# Tuning a minibinder against a Clostridium protein, side chain by side chain

The target is a pyridoxamine 5'-phosphate oxidase N-terminal domain-containing protein from Clostridium.

Target sequence: MDICKYRKLYTNEITSIINTKKICNLGSINSGVADITPMWYIFESDNDNNLSFYFINMNDEVNLKNLKETDKVCIAFENYILDFYMGAYQSVTAHGTVHLVTDFSEKEYILGKFRKKYSIEECQKKTSGFTYIKVFIDDISGRQY

Starting binder sequence: MRIEDLTEEEKDELLTILVHIYSAAIAAEEIPGVDPRLEREAAERMQELLDEAADFVERVENR

Computed backbone of the complex, before any changes:
Amino acid sequence: MDICKYRKLYTNEITSIINTKKICNLGSINSGVADITPMWYIFESDNDNNLSFYFINMNDEVNLKNLKETDKVCIAFENYILDFYMGAYQSVTAHGTVHLVTDFSEKEYILGKFRKKYSIEECQKKTSGFTYIKVFIDDISGRQY
Amino acid sequence: MRIEDLTEEEKDELLTILVHIYSAAIAAEEIPGVDPRLEREAAERMQELLDEAADFVERVENR
């Protein structure tokens, strides 16, 4: 299919899509197996405009257990613009590199962000069982069709 | 085609196509059933992504 009829999204449009969705799709290939998982996430820009996604594996799902430090991943969003009469479709693609978070203060920071975004009330004893992942974004782009 | 036989660039392209196929399927489930135009556009988008995957496989098999 010819899809040359699209425009590139500006950074603020990409950020708006990412910050209004609840679920992203996280993909990786490891040992000849593709794992694609819908995930809750936190998206942030640091003081140097470096972009990161945070993930927490709260229920010990197998897909996140296979990610290793420095693994490459793809994060994607597909979005329909429901405010248009004609409907339009947007896609966002980010490629990044995995960092397994071990620092306790950083884990607390990430969990606090998740609790605010997803209104999660966990019992006080549970954070020790979670796996925390930071993805440093190497490139990000968006298209509207 | 076997994934382990792909170059790193081919793996990145394949993963990107697959992640978007999966994402489009989830986005389509979020469309209210009362808007059939959006349902049609979602089906067309999915077909475009599946065509992209088929083109990828053809290119790899013919190299």

All structures and binding effects described here are computed predictions, and none has been measured.

## 1. Arg37 to Tyr and Arg45 to Leu

Both substitutions are in the binder's second helix. Arg37 has no consistent partner, while Arg45 forms a salt bridge with the target's Glu78 and lies against Tyr89 and Tyr145.

Predicted affinity falls sharply, and the variant cannot be placed reliably on the target. Leucine has no charge to pair with Glu78, making position 45 the likelier cause, though the two effects cannot be separated. The starting design remains the parent sequence, the one each new variant is built from and compared with.

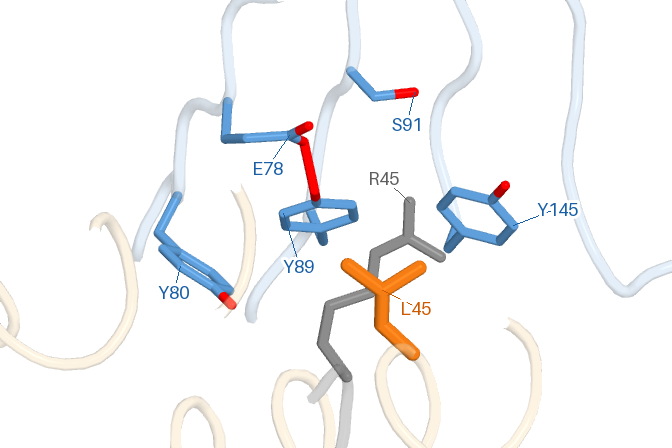
Arg45 to Leu near Glu78, Tyr89 and Tyr145, with the old side chain in gray, the new one in orange and target residues in blue. Only one of the repeated predictions is pictured each time, with dashes for its possible hydrogen bonds; the text counts only contacts that most of the models share.

## 2. Leu15 to Phe

Leu15, in the binder's first helix, rests on the target's strands at Gly27, Ser28, Ile29 and Cys74.

The substitution is computed to be unfavorable and is dropped. No dependable bound structure emerges, but a rigid aromatic ring may be too bulky for a spot that accommodates leucine.

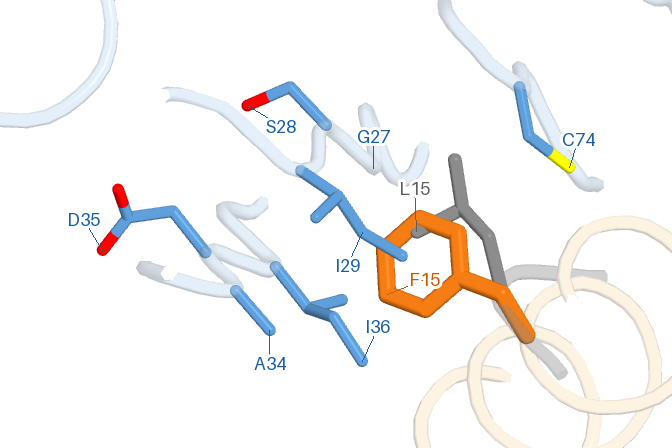
Leu15 to Phe beside the target's Gly27, Ser28, Ile29 and Cys74.

## 3. Leu15 to Met

The same leucine, over the target's Gly27, Ser28, Ile29 and Cys74, now becomes methionine.

Predicted affinity holds about steady, and the parent sequence stays. Met15 gives up Cys74 but reaches the target's Ala34 and Ile36. Elsewhere, some contacts disappear, including the salt bridge from binder Asp12 to target Lys72. A flexible hydrophobic chain can apparently adapt here where a ring cannot.

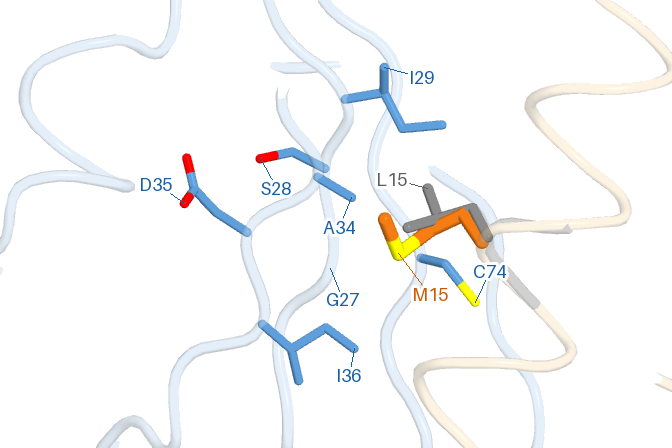
Leu15 to Met among the target's Gly27, Ile29, Ala34, Ile36 and Cys74.

## 4. Ala27 to Ile

Late in the binder's first helix, Ala27 touches the target's Glu78 and Tyr80.

The substitution is computed to be neutral and is not kept. Ile27 retains both neighbors and adds Tyr89, while the binder's Leu38 replaces Ala42 against Tyr80. There seems to be room for more bulk, but little reward for it.

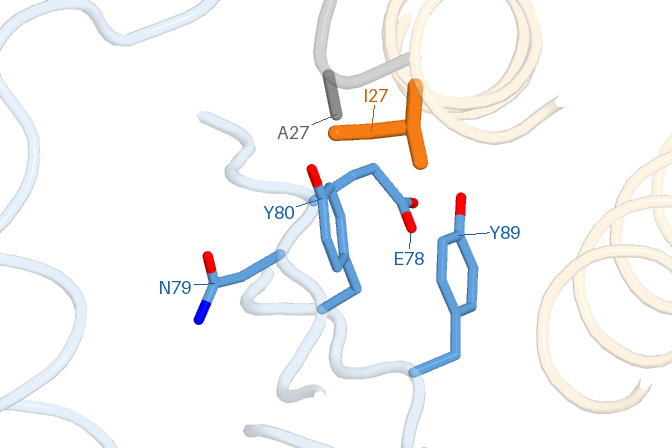
Ala27 to Ile with the target's Glu78, Tyr80 and Tyr89.

## 5. Ile3 to Lys and Arg37 to Gln

Ile3, in the binder's opening loop, contacts the target's Gly32. Arg37 has no stable contact.

Together they leave predicted affinity essentially unchanged, and neither is carried forward. Lys3 finds no lasting partner, Gln37 only grazes the target's Phe84, and the bridge from binder Asp12 to target Lys72 is lost again. These peripheral interactions probably contribute little.

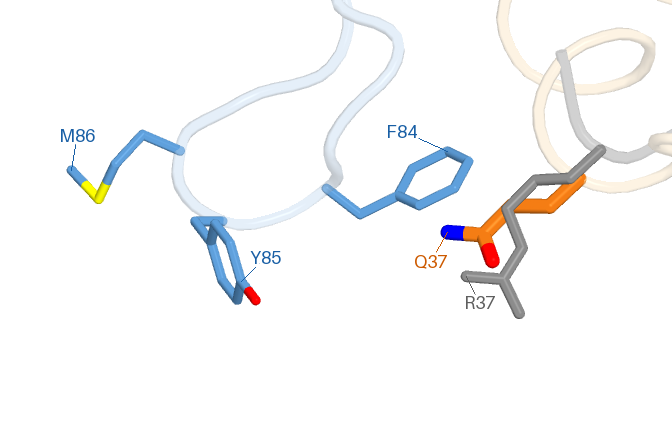
Arg37 to Gln near the target's Phe84, Tyr85 and Met86.

## 6. Ile31 to Phe

Ile31 sits in the loop between the binder's helices and leans on the target's Tyr80.

Predicted affinity falls, so isoleucine stays. Aromatic rings can stack well, but this variant yields no trustworthy binding geometry. The larger side chain may crowd Tyr80 or disturb the binder's turn.

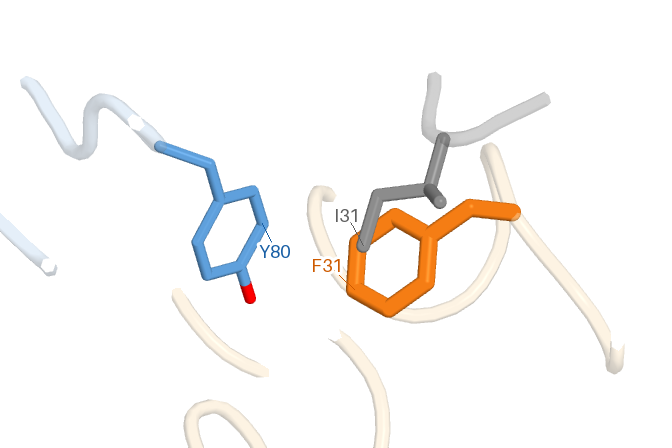
Ile31 to Phe next to the target's Tyr80.

## 7. Asp12 to Glu

Asp12, early in the binder's first helix, forms a salt bridge with the target's Lys72. Glutamate carries the same charge on a longer chain.

Predicted affinity rises, and this variant becomes the parent sequence. Glu12 leaves Lys72 to lie against the target's His95, which also brings it near the like-charged Asp139. The contacts do not fully explain the gain. Reaching His95 may help, as may glutamate's greater preference for helices.

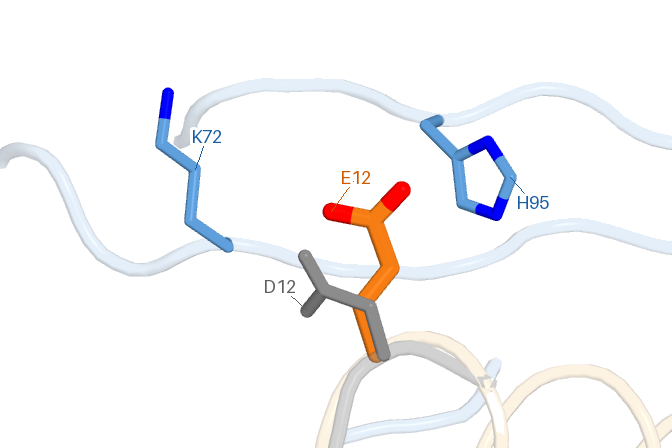
Asp12 to Glu with the target's Lys72 and His95.

## 8. Tyr22 to Asn and Ser23 to Trp

These neighbors are in the binder's first helix. Tyr22 covers the target's Asn25, Ile36 and Pro38, while Ser23 hydrogen-bonds to Asn25 and touches Glu78.

The pair is computed to be strongly unfavorable and is discarded. With no credible complex to inspect, the cause is uncertain. Tryptophan may not fit in serine's space, and the short, polar asparagine is probably a poor cover for Ile36 and Pro38.

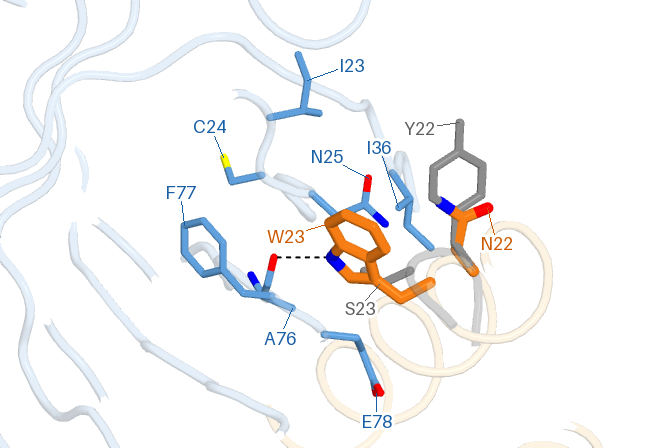
Ser23 to Trp and Tyr22 to Asn near the target's Asn25, Ile36, Ala76 and Glu78.

## 9. Ala27 to Glu

This substitution puts a negative charge where the binder's Ala27 meets the target's Glu78 and Tyr80.

There is no real change in predicted affinity, and the parent sequence stands. Glu27 keeps those contacts, adds Asn79 and forms a salt bridge with the target's Lys21. Binder Glu12 also gains a hydrogen bond to target His95. The cost of shedding water and sitting beside Glu78 may cancel the new attractions.

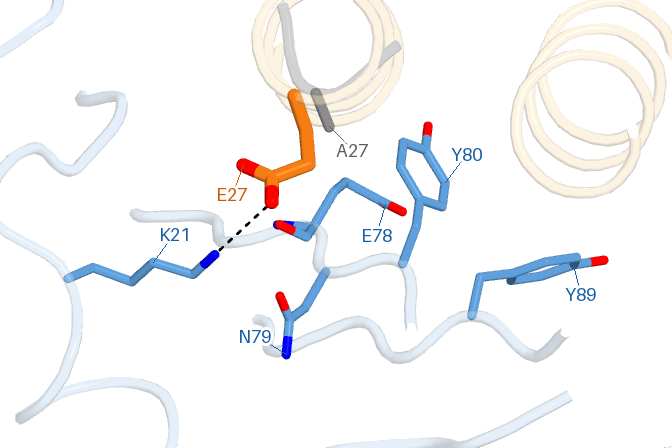
Ala27 to Glu among the target's Lys21, Glu78, Asn79 and Tyr80.

## 10. Val19 to Ile and Glu48 to Val

Val19, midway along the binder's first helix, nestles among the target's Asn25, Ile36, Cys74 and Ala76. Glu48, in the second helix, touches the target's Cys4.

Predicted affinity falls, and both substitutions are set aside. Ile19 adds the target's Leu26 and Ile75 to its neighbors, but binder Thr16 loses Cys74, and Val48 merely brushes the target's Tyr89. The extra bulk at position 19 could be nudging the helix away, although Val48 may share responsibility.

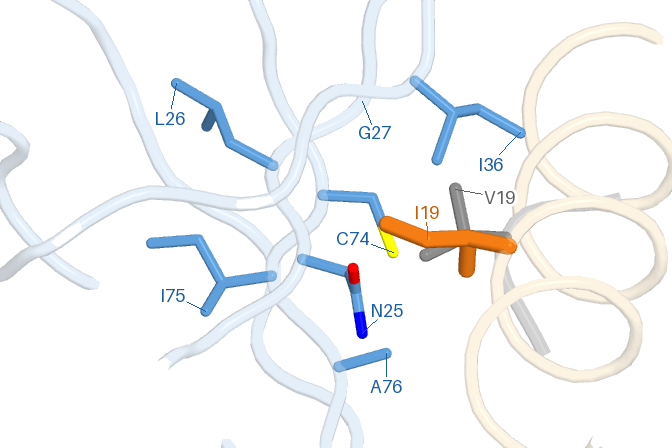
Val19 to Ile surrounded by the target's Asn25, Leu26, Ile36, Cys74, Ile75 and Ala76.

## 11. Val19 to Phe

Here the binder's Val19 changes alone, in its niche among the target's Asn25, Ile36, Cys74 and Ala76.

The result is a steep fall in predicted affinity, so valine stays. The variant has no convincing docked arrangement. The niche is probably too shallow for a ring, which would hold the helix off the target's strands.

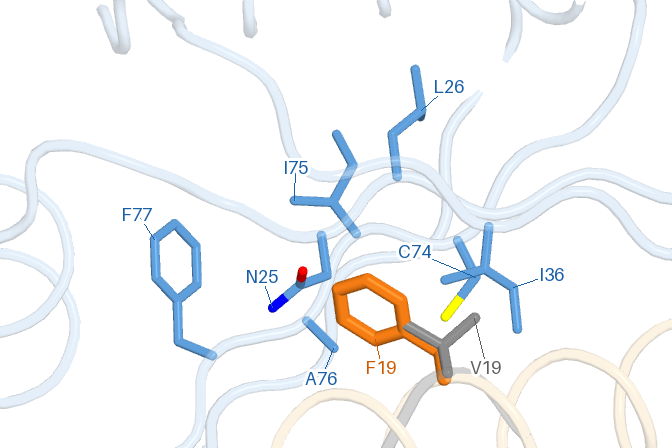
Val19 to Phe, overlaid on the parent sequence's bound structure, with the target's Asn25, Ile36, Cys74 and Ala76.

## 12. Glu41 to Met

Glu41, in the binder's second helix, makes only glancing contact with the target's Tyr80 and Gly87.

The substitution is computed to be favorable and joins Glu12 in the parent sequence. Met41 lies along the target's Gly87, Ala88 and Tyr89, with a backbone hydrogen bond to Tyr89. This largely nonpolar patch likely suits methionine better than a carboxylate that prefers to stay in water.

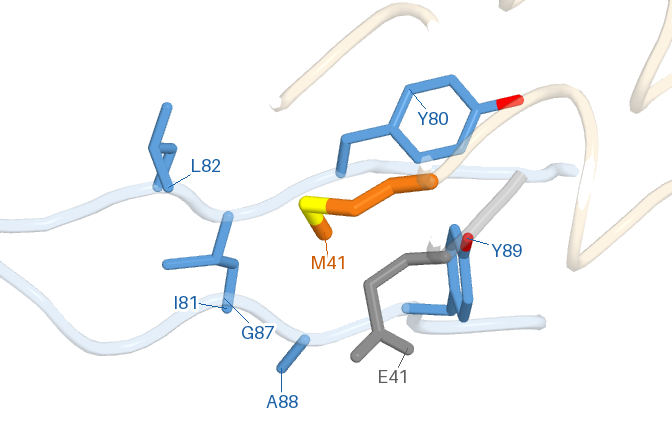
Glu41 to Met beside the target's Tyr80, Gly87, Ala88 and Tyr89.

## 13. Glu4 to Leu and Val19 to Leu

Glu4, in the binder's opening loop, skims the target's Gly32. Val19 still sits among Asn25, Ile36, Cys74 and Ala76.

Predicted affinity falls, and the parent sequence is retained. Leu4 has no regular partner, and Leu19 exchanges the target's Ala76 for Gly27. Some contacts form along the helix, but binder Ile3 loses the target's Ile29 and Gly32, and Glu12 loses His95. Crowding at position 19 would fit every replacement tried there, though Leu4 could also unsettle the loop.

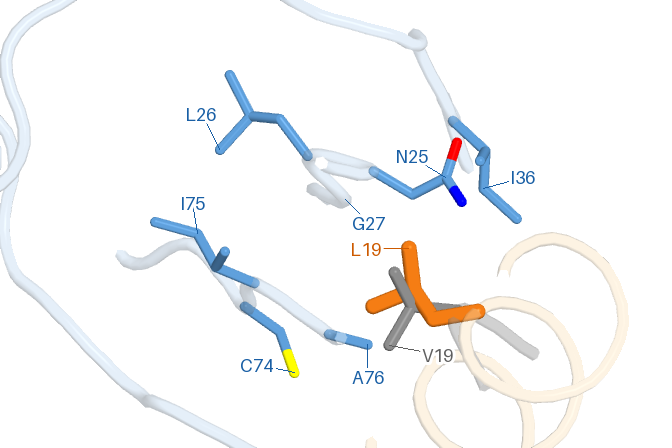
Val19 to Leu with the target's Asn25, Gly27, Ile36, Cys74 and Ala76.

## 14. Arg37 to Glu

In the current parent sequence, Arg37 touches the target's Leu82 and hydrogen-bonds to the backbone of Tyr85.

Reversing the charge is computed to be roughly neutral, and arginine stays. Glu37 makes only faint contact with the target's Leu82 and Gly87, while binder Met41 loses its packing against Tyr89. As with Gln37, the tolerance suggests an exposed position whose contacts matter little.

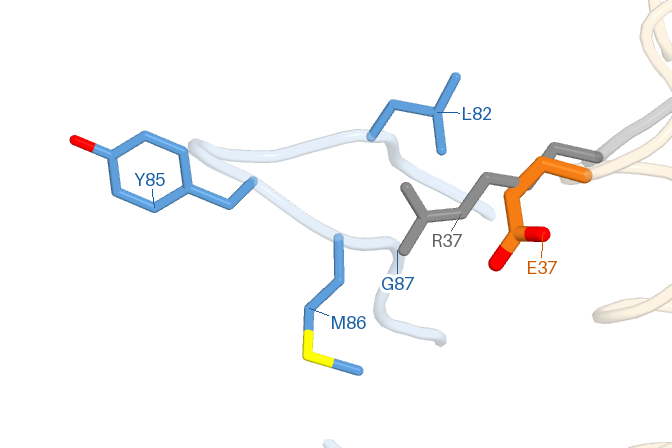
Arg37 to Glu near the target's Leu82, Tyr85 and Gly87.

## 15. Ala27 to Glu, with Met41 present

The binder's Ala27, still against the target's Glu78 and Tyr80, becomes glutamate in a parent sequence that now carries Met41.

Predicted affinity again stays level, so alanine remains. The salt bridge to the target's Lys21 reappears, while binder Ala42 loses touch with Tyr80. Seen in both backgrounds, this ion pair seems to offer no net benefit.

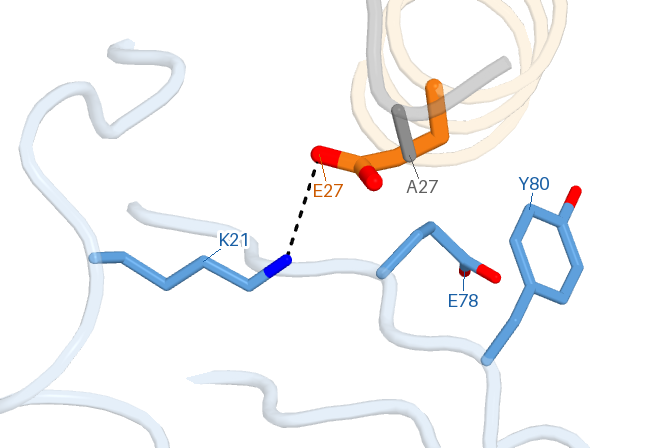
Ala27 to Glu with the target's Lys21, Glu78 and Tyr80.

## 16. Glu48 to Asp

The binder's Glu48 now has just a slight contact with the target's Cys4.

Shortening it makes little difference to predicted affinity, and the variant is not adopted. Asp48 meets Cys4 just as lightly, suggesting that either acid will do at this edge.

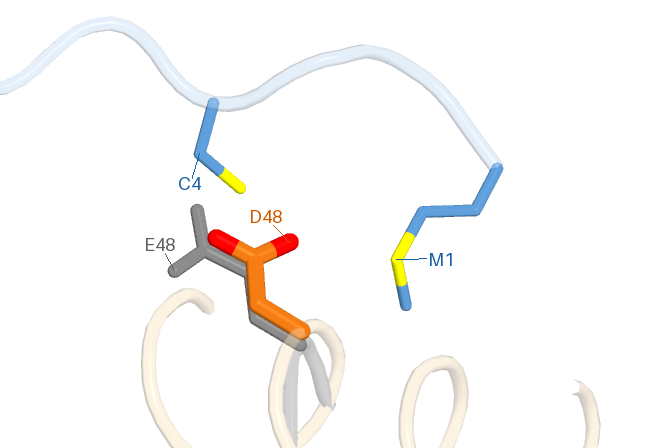
Glu48 to Asp near the target's Met1 and Cys4.

## 17. Tyr22 to Lys and Ser23 to Ala

The binder's Tyr22 rests on the target's Ile36 and Pro38. Ser23 hydrogen-bonds to Asn25 and contacts Glu78.

Predicted affinity rises, and both substitutions are carried forward. Lys22 still covers Ile36 and Pro38, presumably with its hydrocarbon stem. Ala23 gives up the hydrogen bond but fits against Asn25, Ala76 and Glu78, while binder Met41 loses its backbone hydrogen bond to Tyr89. Alanine's compact fit and helix preference may help, and lysine may complement the binder's many acidic residues, but neither substitution is tested alone.

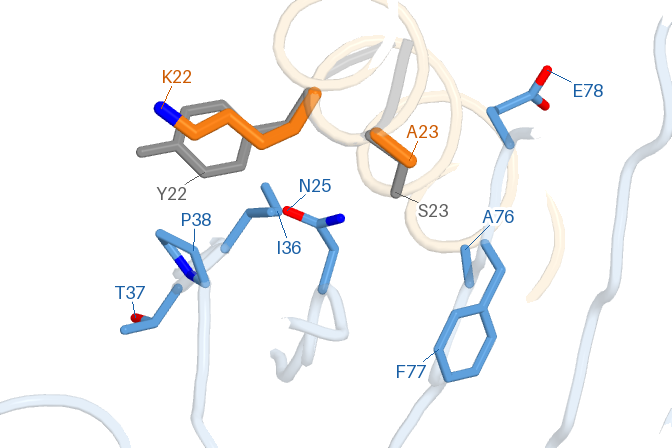
Ser23 to Ala and Tyr22 to Lys with the target's Asn25, Ile36, Pro38, Ala76 and Glu78.

## The resulting design

Variant 17 is the best overall, combining Asp12 to Glu, Tyr22 to Lys, Ser23 to Ala and Glu41 to Met. Its predicted affinity is far above that of the starting design, and its interface is modelled with confidence.

Final binder sequence: MRIEDLTEEEKEELLTILVHIKAAAIAAEEIPGVDPRLERMAAERMQELLDEAADFVERVENR

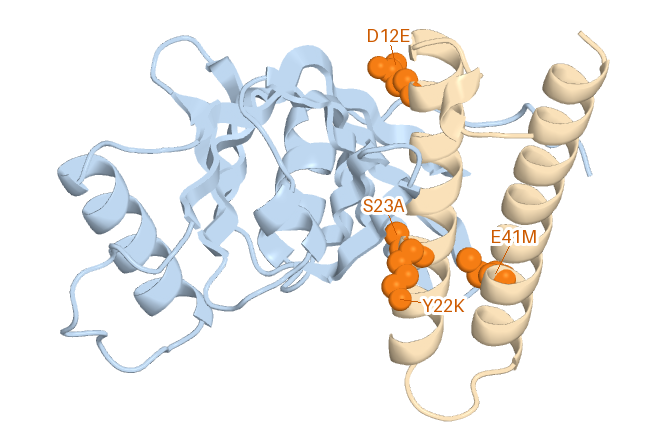
The final complex, with the target in pale blue, the binder in pale orange and side chains that differ from the start as orange spheres.

## What this target wants from a binder

The predictions favor a helix lying close against the target's strands, with modestly sized side chains on its contact face. That means leucine or methionine at binder position 15, valine at 19, and alanine at 23 paired with lysine at 22 over the target's Ile36 and Pro38. Glutamate is preferred at 12, beside the target's His95. Binder His20, never varied, hydrogen-bonds to the target's Glu78 and Thr93.

On the second helix, the predictions favor methionine at 41 against the target's Tyr80 and Gly87 to Tyr89. Arg45 appears worth keeping for its salt bridge to the target's Glu78, although it is only changed in a pair. Binder positions 27 and 37 tolerate varied chemistry without a predicted gain.

The main thing to avoid is excess bulk. Phenylalanine at 15, 19 or 31 lowers predicted affinity, as does every variant that enlarges position 19 or 23. Extra contacts and salt bridges are not enough by themselves, and the computed gains appear to come from side chains that match the space and polarity the target offers.